The target is a flavodoxin family protein from Nocardia.

Target sequence: MLARVVYESMFGNTAAIAQAISEGMGRYATVEILDVATAADAAAAPVDLLVVGAPTHAFGLSRRRTRCDAAGRTTAPVTVDIGVREWLDAAFTVPTGSRAAAFGTKAAAPSWLPGSAARGVAKRLRRLGYRLADDPMDFLVTDVTGPLVDGELQRARAWAERLVSSELARVAHPSETGQ

Starting nanobody, numbered sequentially along the chain: EVQLVESGGGLVQAGDSLRLSCTASGRTSSIIAMAWFRQAPGKEREFVSVILRISGSTDYADSVRGRFSISADSAKNTVYLQMNSLKPEDTAVYYCAVPHIFNFNLRRRRELYEHWGQGTQVTVSS

The two are predicted to dock like this:
Amino acid sequence: MLARVVYESMFGNTAAIAQAISEGMGRYATVEILDVATAADAAAAPVDLLVVGAPTHAFGLSRRRTRCDAAGRTTAPVTVDIGVREWLDAAFTVPTGSRAAAFGTKAAAPSWLPGSAARGVAKRLRRLGYRLADDPMDFLVTDVTGPLVDGELQRARAWAERLVSSELARVAHPSETGQ
Amino acid sequence: EVQLVESGGGLVQAGDSLRLSCTASGRTSSIIAMAWFRQAPGKEREFVSVILRISGSTDYADSVRGRFSISADSAKNTVYLQMNSLKPEDTAVYYCAVPHIFNFNLRRRRELYEHWGQGTQVTVSS
């Protein structure tokens, strides 16, 4: 089984989650990992499971303006020209039965804020024709720039193990899981 | 795209140390891993070491484990290879490399890496 993890990250938190997801799936699958800028530039062969993740900006997926603002808060190199929003909005529709999953990072507080990049990713993946392997998953950061809330990397590995195990079971017994 | 420039090669005697540097420029935010390979005269390019940018995890070829150490300075987009206890068989052109798409299971494979530096010569005399 071949999986691909595509991520957008400004402060390293979403990249760290993407790496943990790749590790969790890597026990049972061959996993490719790349950032969204690389995904936008490369024609990529089909995979069995596409996993996409992004940081929550304000109330959802980033835009160029919010990425430029984020770049001003770090000395690390960041990409501002493209994010997951633009990448998925420009993508072609996919064959029936294509599988994907969505994740994101968001601030832990205040808990009542409605935004989720994971939900924005999930919506776009469904619009392209993907069937999601699970509900969108949010991973929590303590502040805008991080760090991740304690235990979130382990939670990401565990979530990824469940994703790949469920997908392998579905492929092995399609009449039982394809319903 | 990404440009890689190696430096720090030279002529040394067996038992000496050298430190190689590789500086990345261009679209460096996409770099997930940086690796060193080497090519001795008449041989294929072989894996030496790799560092994962975010986690800091490292891997080494068995022939250099314990003698070579890879490290990174993320602020400078630079990776280093500290080569201690050099032997004549370490004589090679050393190349820095980065992949477009990273795959941990293929981390030692030359074919994973699409961007290469020009190389820096290391010569170890006995």

All structures and binding effects described here, however plausible, are computed rather than measured.

Is the interaction with the target likely to be reinforced by the CDR1 mutation S30H?

Result: No, it is likely to be badly undermined. The binder's Ser30 hydrogen bonds to target Asp35, whereas the histidine design cannot be placed reliably on the target. The ring may be too large for this polar spot. The starting nanobody remains the parent, the design each new mutation is made in and compared with.

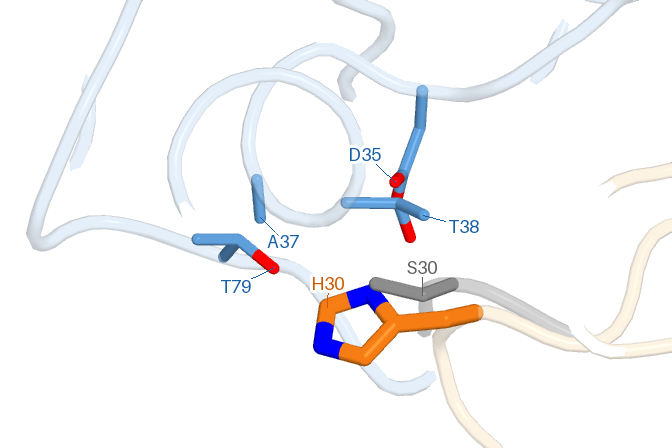
S30H near target Asp35, Ala37, Thr38 and Thr79, with the old side chain gray, the new one orange and target residues blue. In every panel, a dashed line is a polar contact in that particular model; the text goes by what most predictions agree on, which may be fewer bonds.

Would the binder bind better or worse after I101V in CDR3?

Result: Much worse, the prediction says. Ile101 rests against target Glu32 and Leu34, on a strand, and with valine no dependable binding arrangement emerges. Being one carbon shorter, valine may fail to fill that space. Ile101 stays.

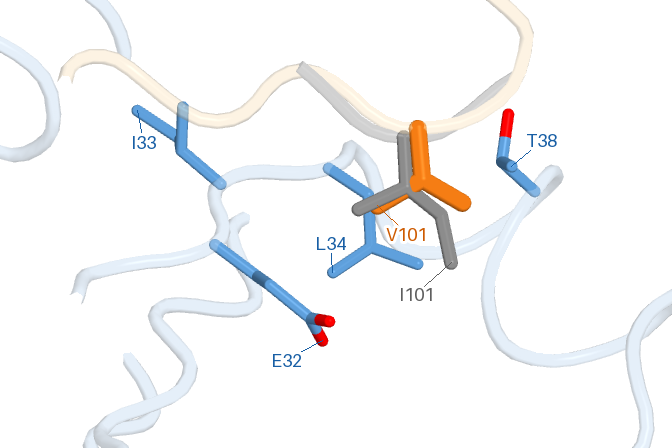
I101V beside target Glu32, Ile33 and Leu34.

Would N103W strengthen how the binder grips the target?

Result: No, it greatly weakens the predicted grip. Asn103 in CDR3 only brushes target Thr30, Val31 and Glu32, and the tryptophan design has no trustworthy modelled complex. There may be little room for a double ring beside this strand, so light contact need not mean free space. The parent stands.

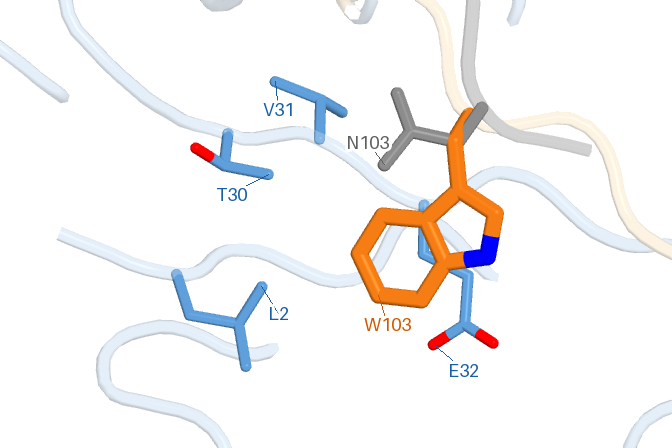
N103W beside target Thr30, Val31 and Glu32.

If the binder carried I54A in CDR2, would it hold the target more firmly?

Result: Yes, it is predicted to hold far more firmly. Alanine keeps isoleucine's contacts with target Ala15 and Ala16, on a helix, and adds a backbone hydrogen bond to target Gln19. The binder's Ile32 now also meets Gln19, while its Leu52 and Phe104 reach target Glu23. The smaller side chain plausibly lets the loops settle closer to the helix. This design becomes the parent.

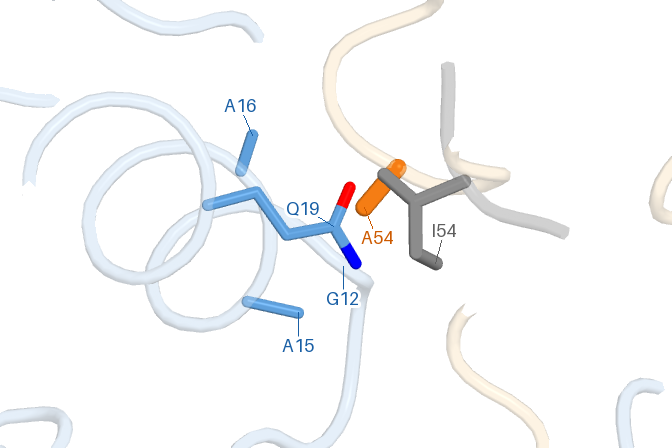
I54A with target Gly12, Ala15, Ala16 and Gln19.

Does F104N in CDR3 leave the target bound more firmly than the parent does?

Result: No, much less firmly, as modelled. In this parent, Phe104 lies against target Glu23 and Gly26 and shares a backbone hydrogen bond with Val31. Asparagine merely grazes Val31. Other contacts shift too: the gains include a salt bridge from binder Arg27 to target Asp35, but binder Ser30 loses its bond to that aspartate, and CDR1 loses packing on target Pro77 and Leu34. The ring seems to steady this parent's fit, and the mutation is dropped.

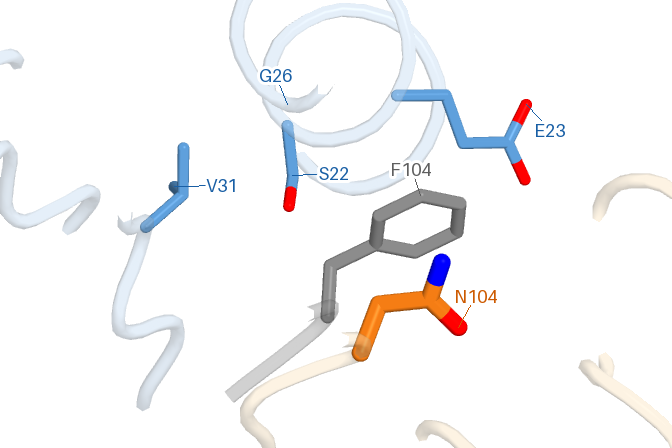
F104N with target Ser22, Glu23, Gly26 and Val31.

Say L52G goes into the binder's CDR2. Gain, loss, or no real change in binding?

Result: A predicted loss. Leu52 covers target Gln19 and Glu23, while glycine hardly reaches Glu23, and the binder sits differently on the target. Removing the side chain probably takes away a support against the helix and may loosen the loop. Leu52 is kept.

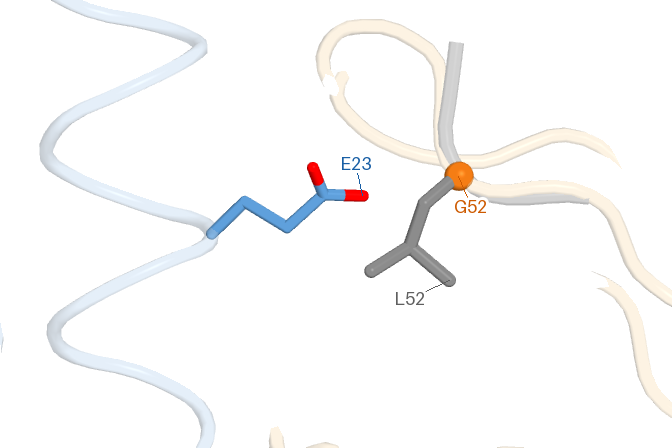
L52G near target Glu23, with the old binder laid onto the new pose.

Would S55T in CDR2 tighten the binder's grip?

Result: Yes, it strengthens the computed binding. Ser55 hydrogen bonds to target Gln19 through both backbone and side chain. Threonine keeps the side-chain bond and adds packing against target Ala16 and Gln19. Its extra methyl group apparently outweighs the contacts that disappear, including the backbone bonds from binder positions 54 and 55 to Gln19 and the contact of binder Leu52 with target Glu23. The parent now carries I54A and S55T.

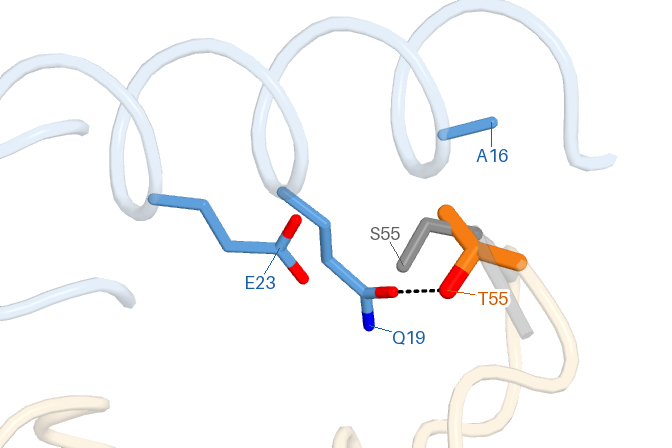
S55T with target Ala16, Gln19 and Glu23.

With F102L in CDR3, would the binder hold on more firmly?

Result: No, less firmly, by prediction. Like phenylalanine, leucine leans on target Ile33 and pairs with it backbone to backbone. Neighbouring binder residues even gain contacts with target Thr30 and Val31, so the contacts do not explain the decline. Phe102 stays.

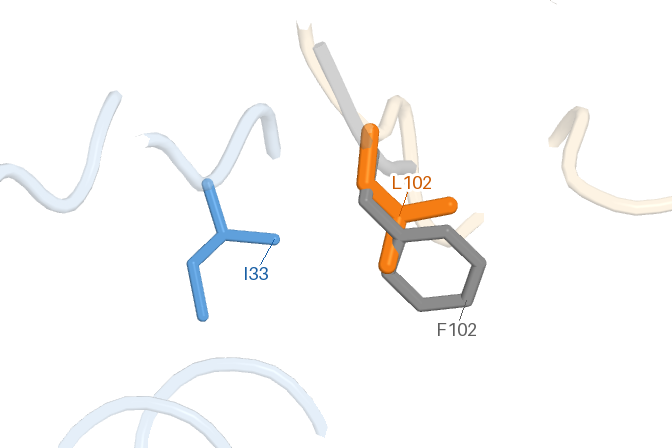
F102L beside target Ile33.

Is the interaction likely to be reinforced by F104N, now that the parent has Thr55?

Result: Yes, likely reinforced. Here Phe104 rests only on target Glu23, without the Gly26 and Val31 contacts it makes in the earlier parent, and asparagine just skims target Gln19 and Glu23. The ring may now contribute so little that a small polar group suits these polar neighbours better. The same mutation can thus have opposite effects in closely related parents. F104N joins I54A and S55T.

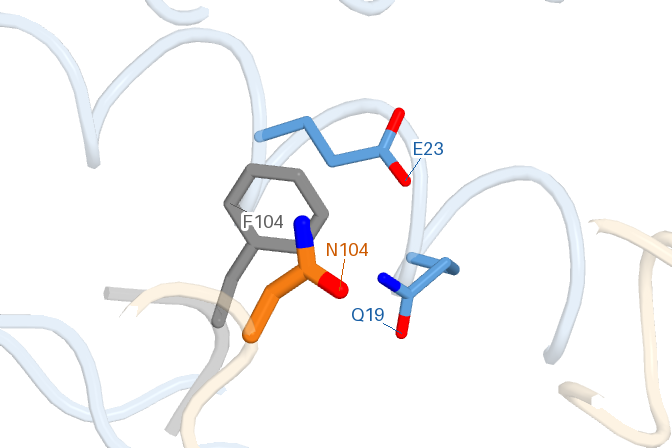
F104N with target Gln19 and Glu23.

Would binding be better or worse after I32Y in CDR1?

Result: Far worse, as computed. Ile32 nestles against target Tyr7, Ile33 and Leu34, and tyrosine trades Leu34 for Gln19. The binder's Asn103 and Asn105 also lose their hydrogen bonds to the target backbone at Val31 and Gly26, suggesting that the larger ring disturbs the seating of CDR3. The parent is unchanged.

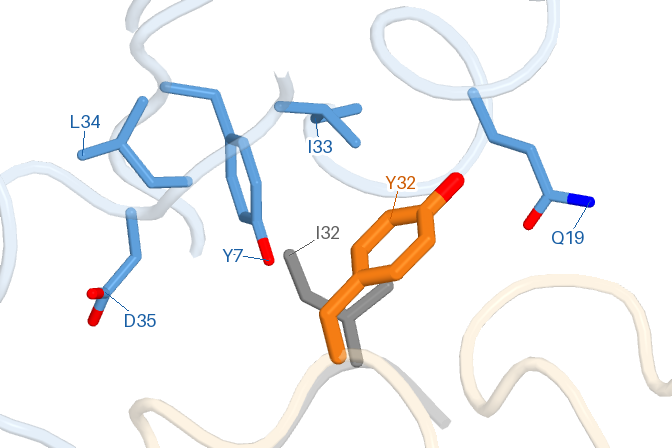
I32Y among target Tyr7, Gln19, Ile33 and Leu34.

Would F102Y give the binder a stronger grip?

Result: No, the modelled grip weakens. Tyrosine preserves the packing and backbone bond with target Ile33. New contacts form elsewhere with target Gln19, Glu23 and Thr30, but binder Asn103 loses its bond to target Val31. Accommodating the hydroxyl may shift the loop unfavorably. Phenylalanine is retained.

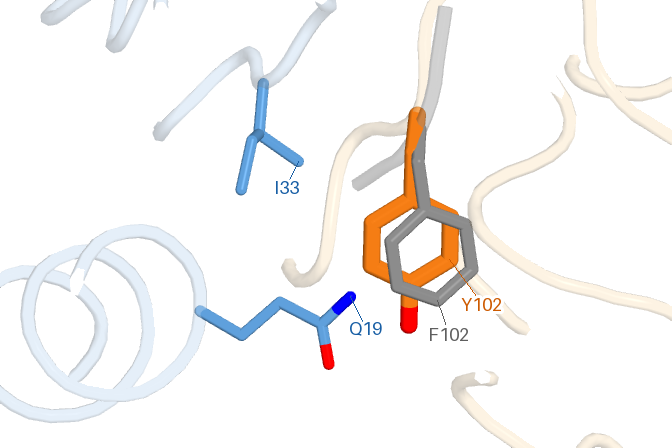
F102Y with target Gln19 and Ile33.

If CDR2 carried R53W, would the target be held more firmly?

Result: No, it is expected to be held much less firmly. Arg53 only brushes target Pro77, and tryptophan only brushes target Gln19. The cost may be indirect: binder Asn103 loses its bond to target Val31, and binder Asn105 switches from the backbone of target Gly26 to that of Ala29. Arg53 stays.

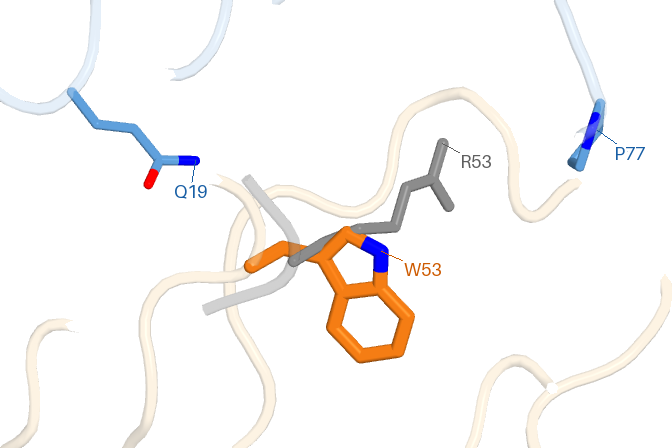
R53W with target Gln19 and Pro77.

Does S29T in CDR1 leave the target more firmly bound than it is with the parent?

Result: No, about as firmly in the prediction. Both residues lie against target Pro77 and Val78 and hydrogen bond to Thr79. This target loop seems to tolerate the extra methyl, and a new bond from binder Ser30 to target Thr38 brings no clear benefit. The mutation is not carried forward.

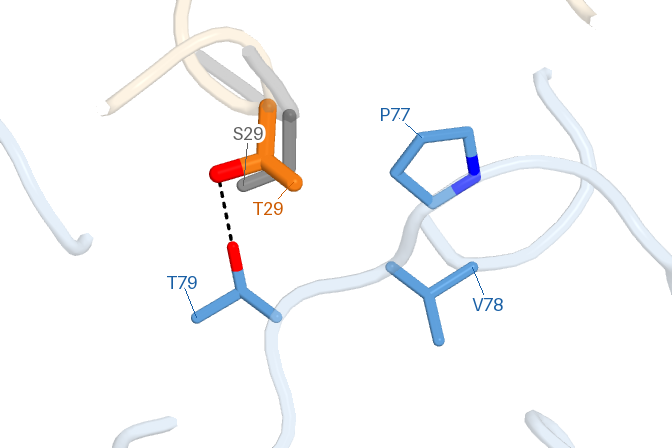
S29T beside target Pro77, Val78 and Thr79.

Suppose the binder takes on S30N. Gain, loss, or no real change?

Result: A large predicted loss. Serine's hydrogen bond to target Asp35 gives way to one from asparagine to target Thr38. Together with S30H, this suggests that the site needs a small hydroxyl placed against the aspartate, which a longer polar side chain cannot replace. Ser30 remains.

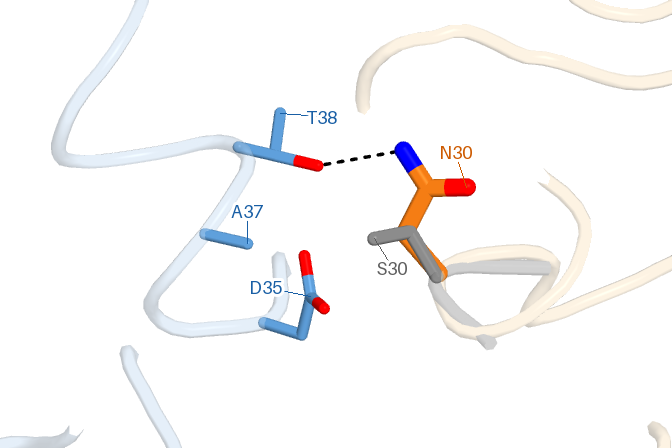
S30N near target Asp35, Ala37 and Thr38.

Is F102W likely to reinforce the interaction?

Result: No, it is likely to undermine it severely. Tryptophan keeps phenylalanine's packing and backbone bond with target Ile33, but the bond from binder Asn103 to target Val31 is lost, as with tyrosine. The bulkier ring may crowd the loop, though the contacts do not explain why the drop is so much larger. The parent stands.

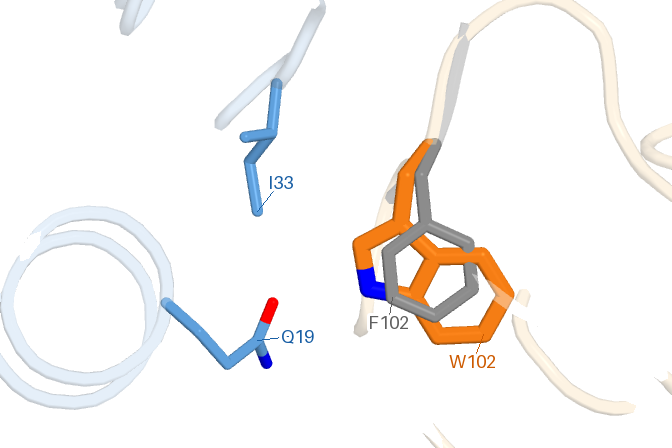
F102W with target Gln19 and Ile33.

Would the binder bind better or worse after P99V in CDR3?

Result: Neither, binding is expected to be similar. Neither proline nor valine makes lasting contact with the target. Binder Ile101 takes over from His100 against target Thr38, and binder Ala54 loses touch with target Ala16, with little apparent net effect. Pro99 is kept.

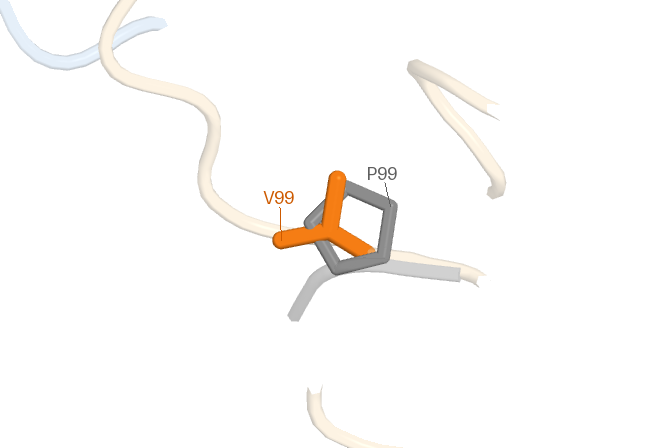
P99V, with no target residue close enough to be drawn.

The best design overall combines I54A, S55T and F104N. It is predicted to bind far better than the starting nanobody, and its interface is modelled with confidence.

Final sequence: EVQLVESGGGLVQAGDSLRLSCTASGRTSSIIAMAWFRQAPGKEREFVSVILRATGSTDYADSVRGRFSISADSAKNTVYLQMNSLKPEDTAVYYCAVPHIFNNNLRRRRELYEHWGQGTQVTVSS

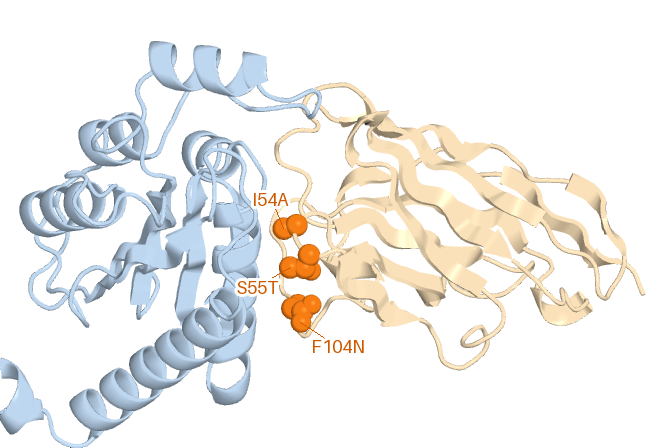
The whole final complex, with the target pale blue, the binder pale orange and the side chains that differ from the start as orange spheres.

What does this target want from a binder?

The predictions favor a CDR3 laid along the target strand from Val31 to Leu34. Binder Ile101 covers target Glu32 and Leu34, binder Phe102 pairs with the backbone of target Ile33, and binder Asn103 and Asn105 bond to the backbone of target Val31 and Gly26. Ile32 from CDR1 adds hydrophobic packing alongside. Shape appears to matter closely here: isoleucine beats valine at 101 and tyrosine at 32, and phenylalanine beats leucine, tyrosine and tryptophan at 102.

Elsewhere in CDR1, they favor serine at 30 for target Asp35 and serine or threonine at 29 for target Thr79, while binder Arg27 forms a salt bridge with target Asp41. Against the target helix from Ala15 to Glu23, they favor leucine at 52, a small alanine at 54 and threonine at 55. Asparagine at 104 helps in the parent that has Thr55, but hurts in the one without it.

They disfavor stripping position 52 to glycine, enlarging Ser30, and placing tryptophan at the lightly engaged positions 53 and 103. Several poorer designs gain contacts while losing the bond from binder Asn103 to target Val31, so a new contact is best judged by what it displaces.